The binder covers a helix on the copper resistance protein CopZ from Pseudomonadota, together with the loop leading into it and the edges of neighbouring helices. This surface mixes small side chains with a histidine, a lysine and glutamates.

Target sequence: MPTFDVRGMTCGHCVKAVTASIHELDPAARVDVDLAGGVVKVESDRPAEAIANAIVEAGYEARPVS

Starting antibody Fv: VH: EVKLEESGGGLVQPGGSLKLSCAASGFTLSDYFMSWVRQTPDKRLELVAATFSKRDLTYYPDSVKGRFTISRDRAKNTLYLQMSSLKSEDTAMYYCTRSEPHSPAPYAYWGQGTLVTVSA VL: DIVMTQSQKFMSTSVGDRVTVTCKASQNVLNILAWYQQKPGQSPKGLIYSATNRYSGVPDRFIGSGSGTDFTLTISNVQSGDLAEYFCQQDYTEHDTFGAGTKLELK

Numbering runs sequentially along each chain, and binder residues are marked heavy or light. All structures and binding effects here are computed, not measured.

In the starting model, heavy Phe33 rests against target His13 and Ala17, while light Asp91 and light Asp96 form salt bridges with target Lys16. Each variant is made from the best design so far and compared with it.

## Variant 1

Problem: Is predicted binding tighter or looser after heavy Leu57→Ala + heavy Pro101→Leu?

Solution: Neither, really, so the starting design stays. Heavy Leu57 lies against target Ser21 and Glu24, whereas the smaller alanine meets target Ala20. Heavy position 101 only grazes the target either way. Neither original side chain seems essential here.

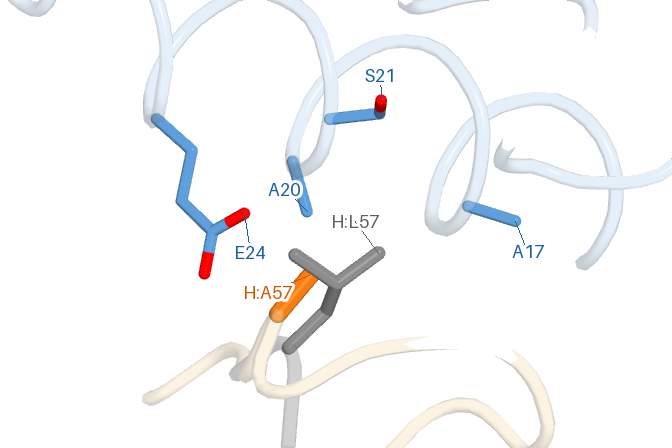
Heavy Leu57→Ala near target Ala20, Ser21 and Glu24, with the old side chain gray, the new one orange and target residues blue. In every panel, a dashed line is a polar contact in that particular model; the text follows the consensus of the predictions, so the two can differ.

## Variant 2

Problem: Does heavy Ser99→Phe make this a better binder in the model?

Solution: Yes, it does, and the change is kept. Serine hardly reaches target His13, but phenylalanine presses against it and target Cys11. Heavy Tyr107 also meets target His13, and heavy Tyr59 meets target Lys16. The added packing apparently outweighs the loss of backbone-mediated hydrogen bonds to the histidine.

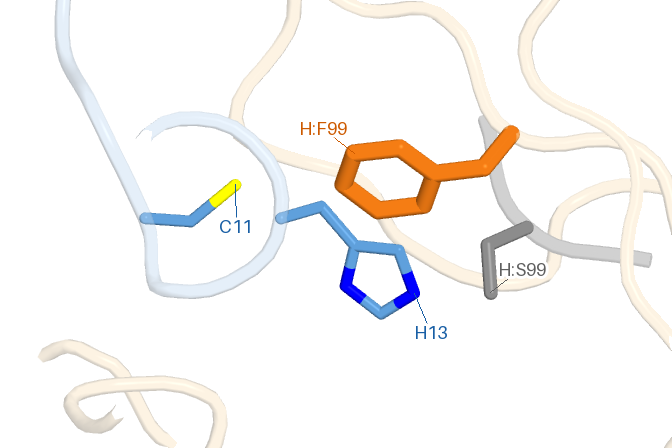
Heavy Ser99→Phe beside target Cys11 and His13.

## Variant 3

Problem: True or false: heavy Lys54→Glu changes predicted binding very little.

Solution: True, and it is not adopted. Neither side chain keeps contact with the target, which probably explains why reversing the charge matters so little.

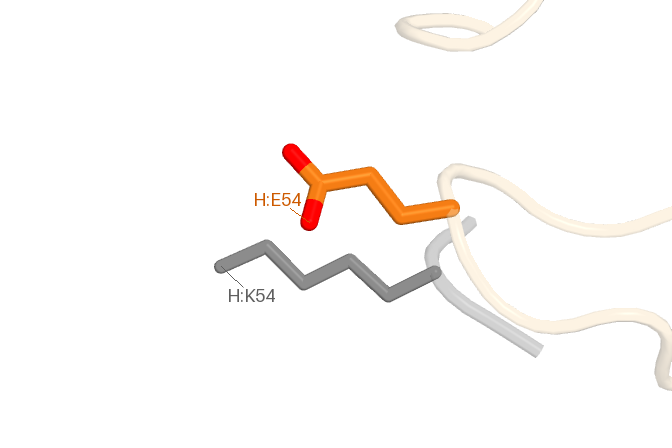
Heavy Lys54→Glu, with no target residue close enough to draw.

## Variant 4

Problem: Would heavy Ser53→Gly tighten or loosen the modelled grip?

Solution: Neither, likely, so serine stays. Neither residue steadily touches the target, so removing the hydroxyl appears to cost nothing.

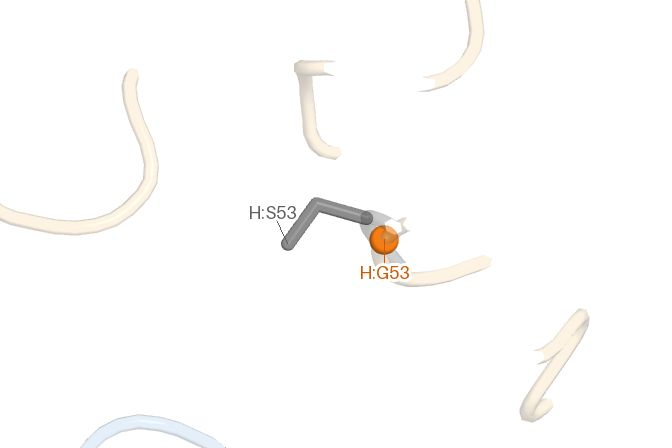
Heavy Ser53→Gly, with no target residue in range.

## Variant 5

Problem: Could you say whether heavy Ala105→Gly + light Thr93→Ser is favourable for predicted binding?

Solution: Yes, favourable, and both are kept. Before and after, heavy position 105 has no stable contact and light position 93 only brushes target Gly12 and Lys16. Elsewhere, light Tyr92 gains a hydrogen bond to the backbone of target Ala36, while some heavy-chain packing is lost. Smaller residues may let the loops settle differently, but neither change can be credited alone.

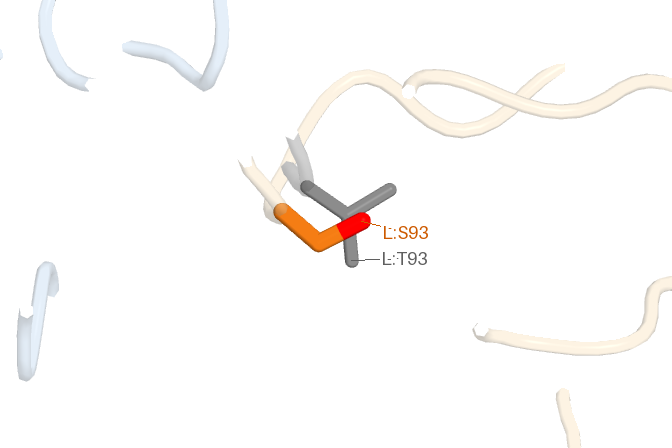
Light Thr93→Ser, with no target residue close enough to draw.

## Variant 6

Problem: Is binding expected to be tighter or looser after heavy Pro101→Asp + light Asp91→Glu?

Solution: Much looser, so both are dropped. At light position 91, glutamate keeps the salt bridge to target Lys16, but loses packing with target Cys11 and hydrogen-bonds to the backbone of target His13 instead of its side chain. The extra length may fit poorly. Heavy Asp101, which loses proline's faint contacts, may also contribute.

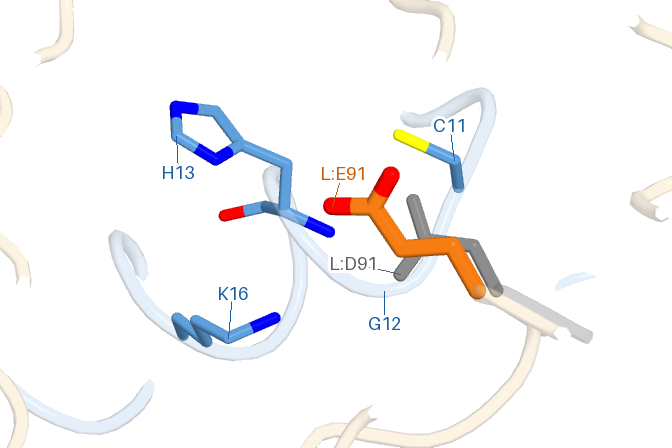
Light Asp91→Glu among target Cys11, Gly12, His13 and Lys16.

## Variant 7

Problem: Does heavy Leu57→Pro + light Asp96→Ser make a better predicted binder?

Solution: No, a far worse one, and it is discarded. The model cannot place it reliably. Serine cannot reproduce the salt bridge from light Asp96 to target Lys16, and proline may distort the loop where heavy Leu57 meets target Ala20 and Ser21. Either could be responsible.

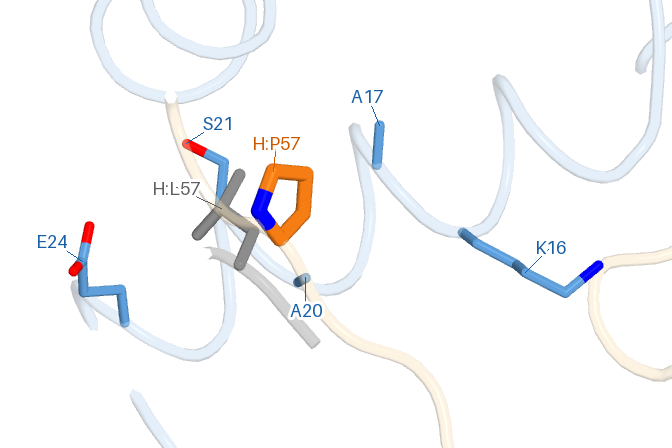
Heavy Leu57→Pro laid onto the earlier pose, near target Ala20, Ser21 and Glu24.

## Variant 8

Problem: True or false: light Ser93→Asn + light Asp96→Gly changes computed binding very little.

Solution: False; it deteriorates sharply, and neither is kept. No trustworthy pose emerges. Light Ser93 only skims the target, so the likelier cause is again losing the negative charge facing target Lys16, though that change is not isolated.

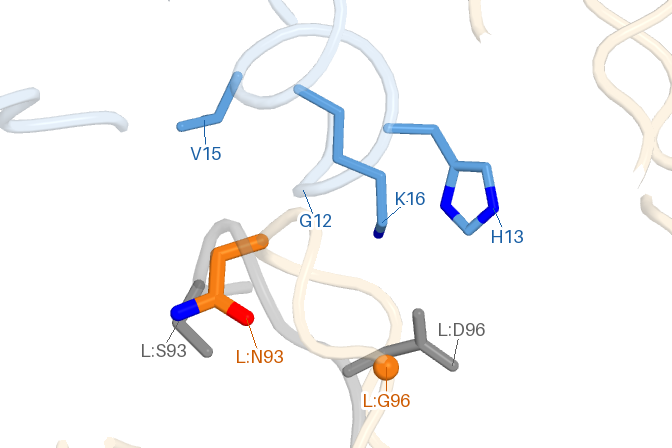
Light Ser93→Asn + light Asp96→Gly laid onto the earlier pose, near target Gly12 and Lys16.

## Variant 9

Problem: Would heavy Phe33→Tyr + light Glu94→Gln tighten or loosen the predicted grip?

Solution: Loosen it, so both are dropped. Tyrosine stays against target His13 and adds a hydrogen bond to target Tyr60. However, glutamine loses contact with target Thr19, and light Tyr92 loses its bond to target Ala36. Removing a negative charge beside target Lys16 may also hurt.

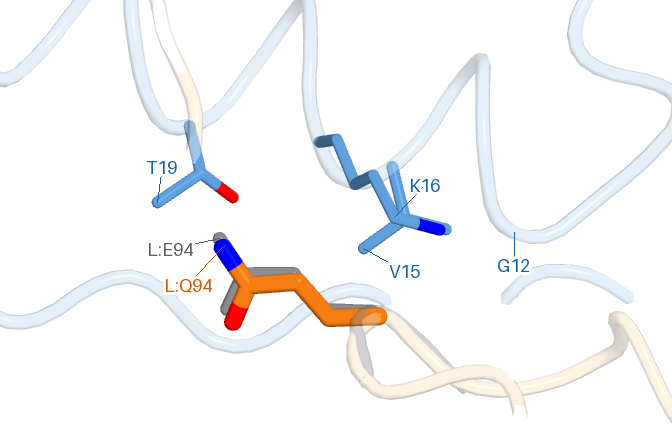
Light Glu94→Gln beside target Val15, Lys16 and Thr19.

## Variant 10

Problem: Is heavy Phe33→Trp + heavy Phe99→Ser + light Ser93→Asn favourable for modelled binding?

Solution: No, strongly unfavourable, and it is set aside. Its placement is uncertain, so new contacts cannot be read. Serine removes the helpful ring against target Cys11 and His13, a plausible cause, but the other changes cannot be judged separately.

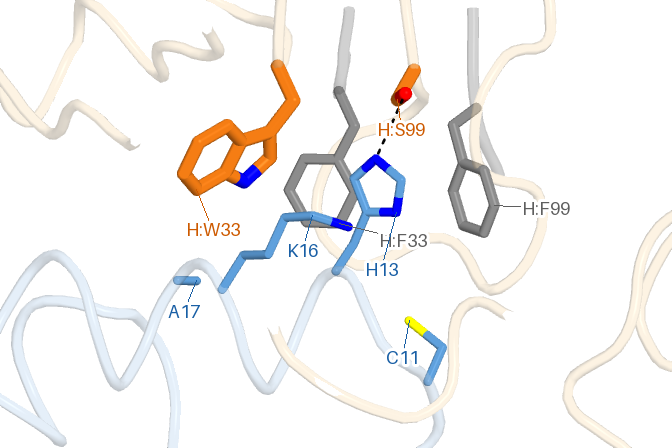
Heavy Phe33→Trp + heavy Phe99→Ser near target Cys11, His13, Lys16 and Ala17.

## Variant 11

Problem: Is computed binding tighter or looser after heavy Tyr107→Arg?

Solution: Far looser, so tyrosine stays. It only brushes target His13, yet arginine leaves no reliable pose. That faint contact does not explain so large an effect. Perhaps the ring supports its loop, or a positive charge is poorly tolerated here.

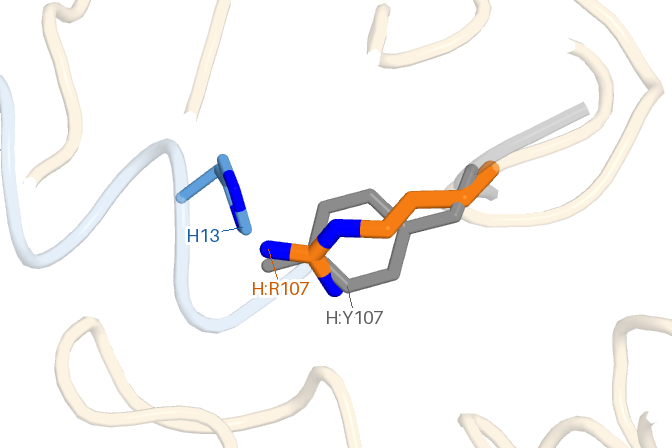
Heavy Tyr107→Arg laid onto the earlier pose, beside target His13.

## Variant 12

Problem: Does heavy Leu57→Phe + light Leu30→Ile + light Asp91→Gly make a better binder in the model?

Solution: No, a much worse one, and none is kept. The model finds no dependable arrangement. Glycine removes the side chain that hydrogen-bonds to target His13 and pairs with target Lys16, making it the leading suspect. The replaced leucines also touch the target, the heavy one at Ala20 and Ser21 and the light one at Ala36.

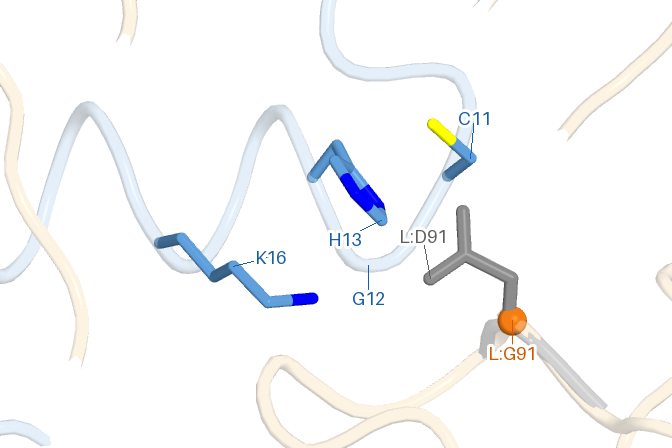
Light Asp91→Gly laid onto the earlier pose, near target Gly12, His13 and Lys16.

## Variant 13

Problem: True or false: heavy Phe33→Trp + heavy Lys54→Glu + heavy Pro106→Gly changes predicted binding very little.

Solution: False; it improves, and all three carry forward. The larger ring keeps target His13 and reaches target Cys14, while heavy positions 54 and 106 still lack steady contacts. New hydrogen bonds join heavy Tyr107 to target His13 and the heavy Pro101 backbone to target Thr10. Broader packing and a more flexible loop may both help.

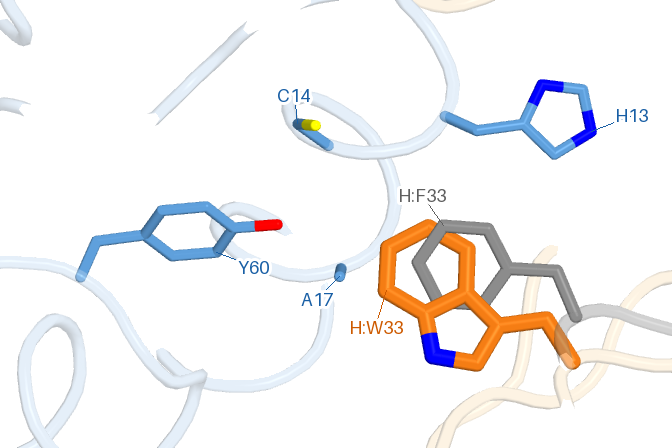
Heavy Phe33→Trp beside target His13, Cys14, Ala17 and Tyr60.

## Variant 14

Problem: Would heavy Leu57→Tyr + heavy Tyr59→Met tighten or loosen the computed grip?

Solution: Loosen it greatly, so both are dropped. The complex cannot be modelled with confidence. Tyrosine may be too bulky where leucine meets target Ala20 and Ser21, and methionine removes a ring lying against target Lys16.

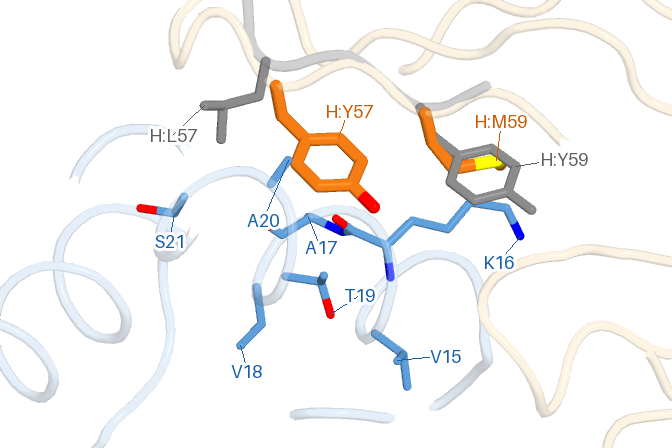
Heavy Leu57→Tyr + heavy Tyr59→Met laid onto the earlier pose, near target Lys16, Ala20 and Ser21.

## Variant 15

Problem: Could you say whether heavy Ser53→Gly + heavy Pro101→Ser is expected to favour binding?

Solution: Yes, it is favourable, and both are kept. Neither new residue steadily touches the target, and the bond to target Thr10 disappears. Heavy Trp33 trades target Cys14 for Lys16, which loses other packing, and heavy Leu57 gains target Ala17. These contacts do not clearly explain the gain. The glycine is neutral alone in variant 4, hinting that removing proline, or the combination, matters.

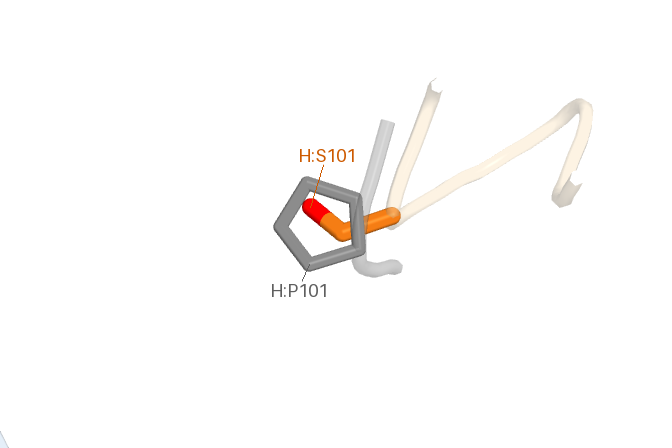
Heavy Pro101→Ser, with no target residue in range.

## Variant 16

Problem: Is modelled binding tighter or looser after heavy Ser35→Gly + heavy Phe99→Met?

Solution: Much looser, and neither is kept. Methionine holds target His13 but loses target Cys11, while glycine gives up serine's slight touch on the histidine. Heavy Trp33 also loses target Lys16 and Ala17. A flexible chain may fill this space less well than a flat ring.

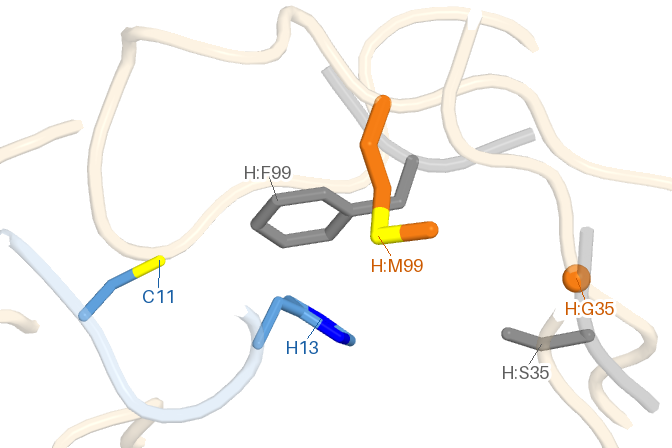
Heavy Ser35→Gly + heavy Phe99→Met near target Cys11 and His13.

## Variant 17

Problem: Does heavy Arg55→Pro + heavy Phe99→Ser + light Ile32→Val make a better predicted binder?

Solution: No, a far worse one, and it is discarded. Proline loses arginine's salt bridge to target Glu24 and its hydrogen bonds to target Ser21 and the target Glu57 backbone. Serine loses the packing against target Cys11 and His13. Valine preserves isoleucine's contact with target Cys11, so the heavy-chain changes look more costly.

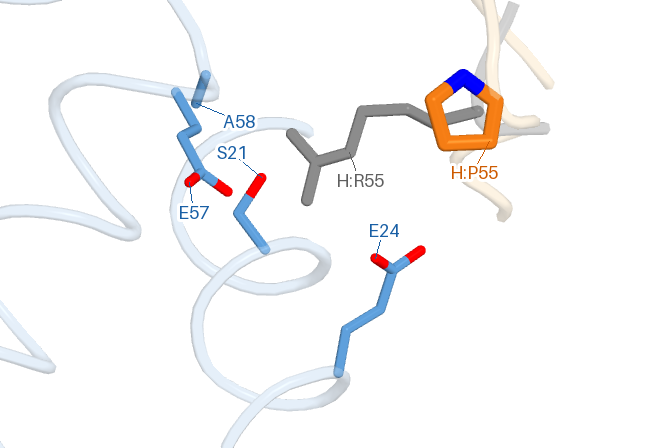
Heavy Arg55→Pro near target Ser21, Glu24 and Glu57.

## Variant 18

Problem: True or false: heavy Ser35→Met + heavy Arg55→Tyr + light Leu30→Phe changes computed binding very little.

Solution: False; it deteriorates greatly, and none is kept. Tyrosine hydrogen-bonds to target Ser21 but cannot form the salt bridge to target Glu24. Methionine now presses on target His13, and phenylalanine retains contact with target Ala36. The pose shifts, costing the histidine its hydrogen bond with light Asp91 and its packing with heavy Tyr107. Crowding and the lost charge are both plausible causes.

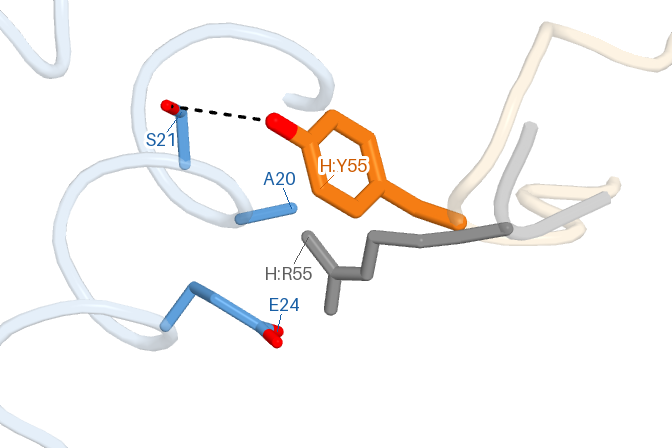
Heavy Arg55→Tyr near target Ala20, Ser21 and Glu24, with the old binder laid onto the new pose.

## The resulting design

Variant 15 is the best overall, with a confidently modelled interface and far better predicted binding than the start. It carries heavy Phe33→Trp + Ser53→Gly + Lys54→Glu + Ser99→Phe + Pro101→Ser + Ala105→Gly + Pro106→Gly, along with light Thr93→Ser.

Final sequence: VH: EVKLEESGGGLVQPGGSLKLSCAASGFTLSDYWMSWVRQTPDKRLELVAATFGERDLTYYPDSVKGRFTISRDRAKNTLYLQMSSLKSEDTAMYYCTRFESHSPGGYAYWGQGTLVTVSA VL: DIVMTQSQKFMSTSVGDRVTVTCKASQNVLNILAWYQQKPGQSPKGLIYSATNRYSGVPDRFIGSGSGTDFTLTISNVQSGDLAEYFCQQDYSEHDTFGAGTKLELK

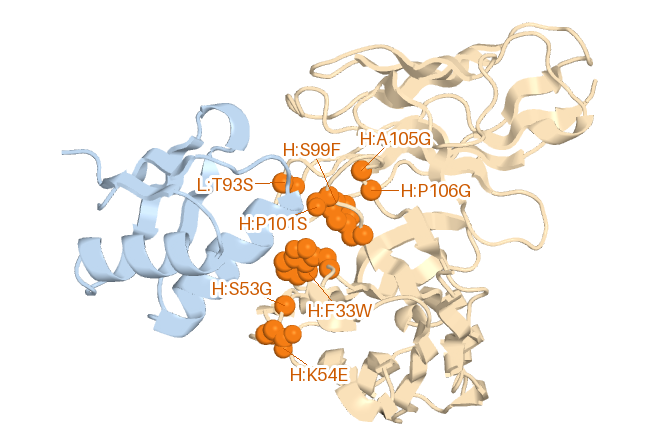
The final complex, with the target pale blue, the binder pale orange and side chains that differ from the start as orange spheres.

The predictions favour aromatic rings around target His13: phenylalanine at heavy 99, tyrosine at heavy 107 and tryptophan at heavy 33. Only the first two preferences rest on isolated changes, and the rest are inferred from combinations.

They also favour complementary polar groups: light Asp91 hydrogen-bonding to target His13, light Glu94 and light Asp96 beside target Lys16, and heavy Arg55 paired with target Glu24. Heavy Leu57 and heavy Tyr59 cover the helix, and light Tyr92 holds target Leu35 and Ala36. Small residues appear to suit heavy positions 101, 105 and 106, which lack steady contacts.

The models argue against removing those rings or charges, lengthening light Asp91, or putting proline or an aromatic residue at heavy 57.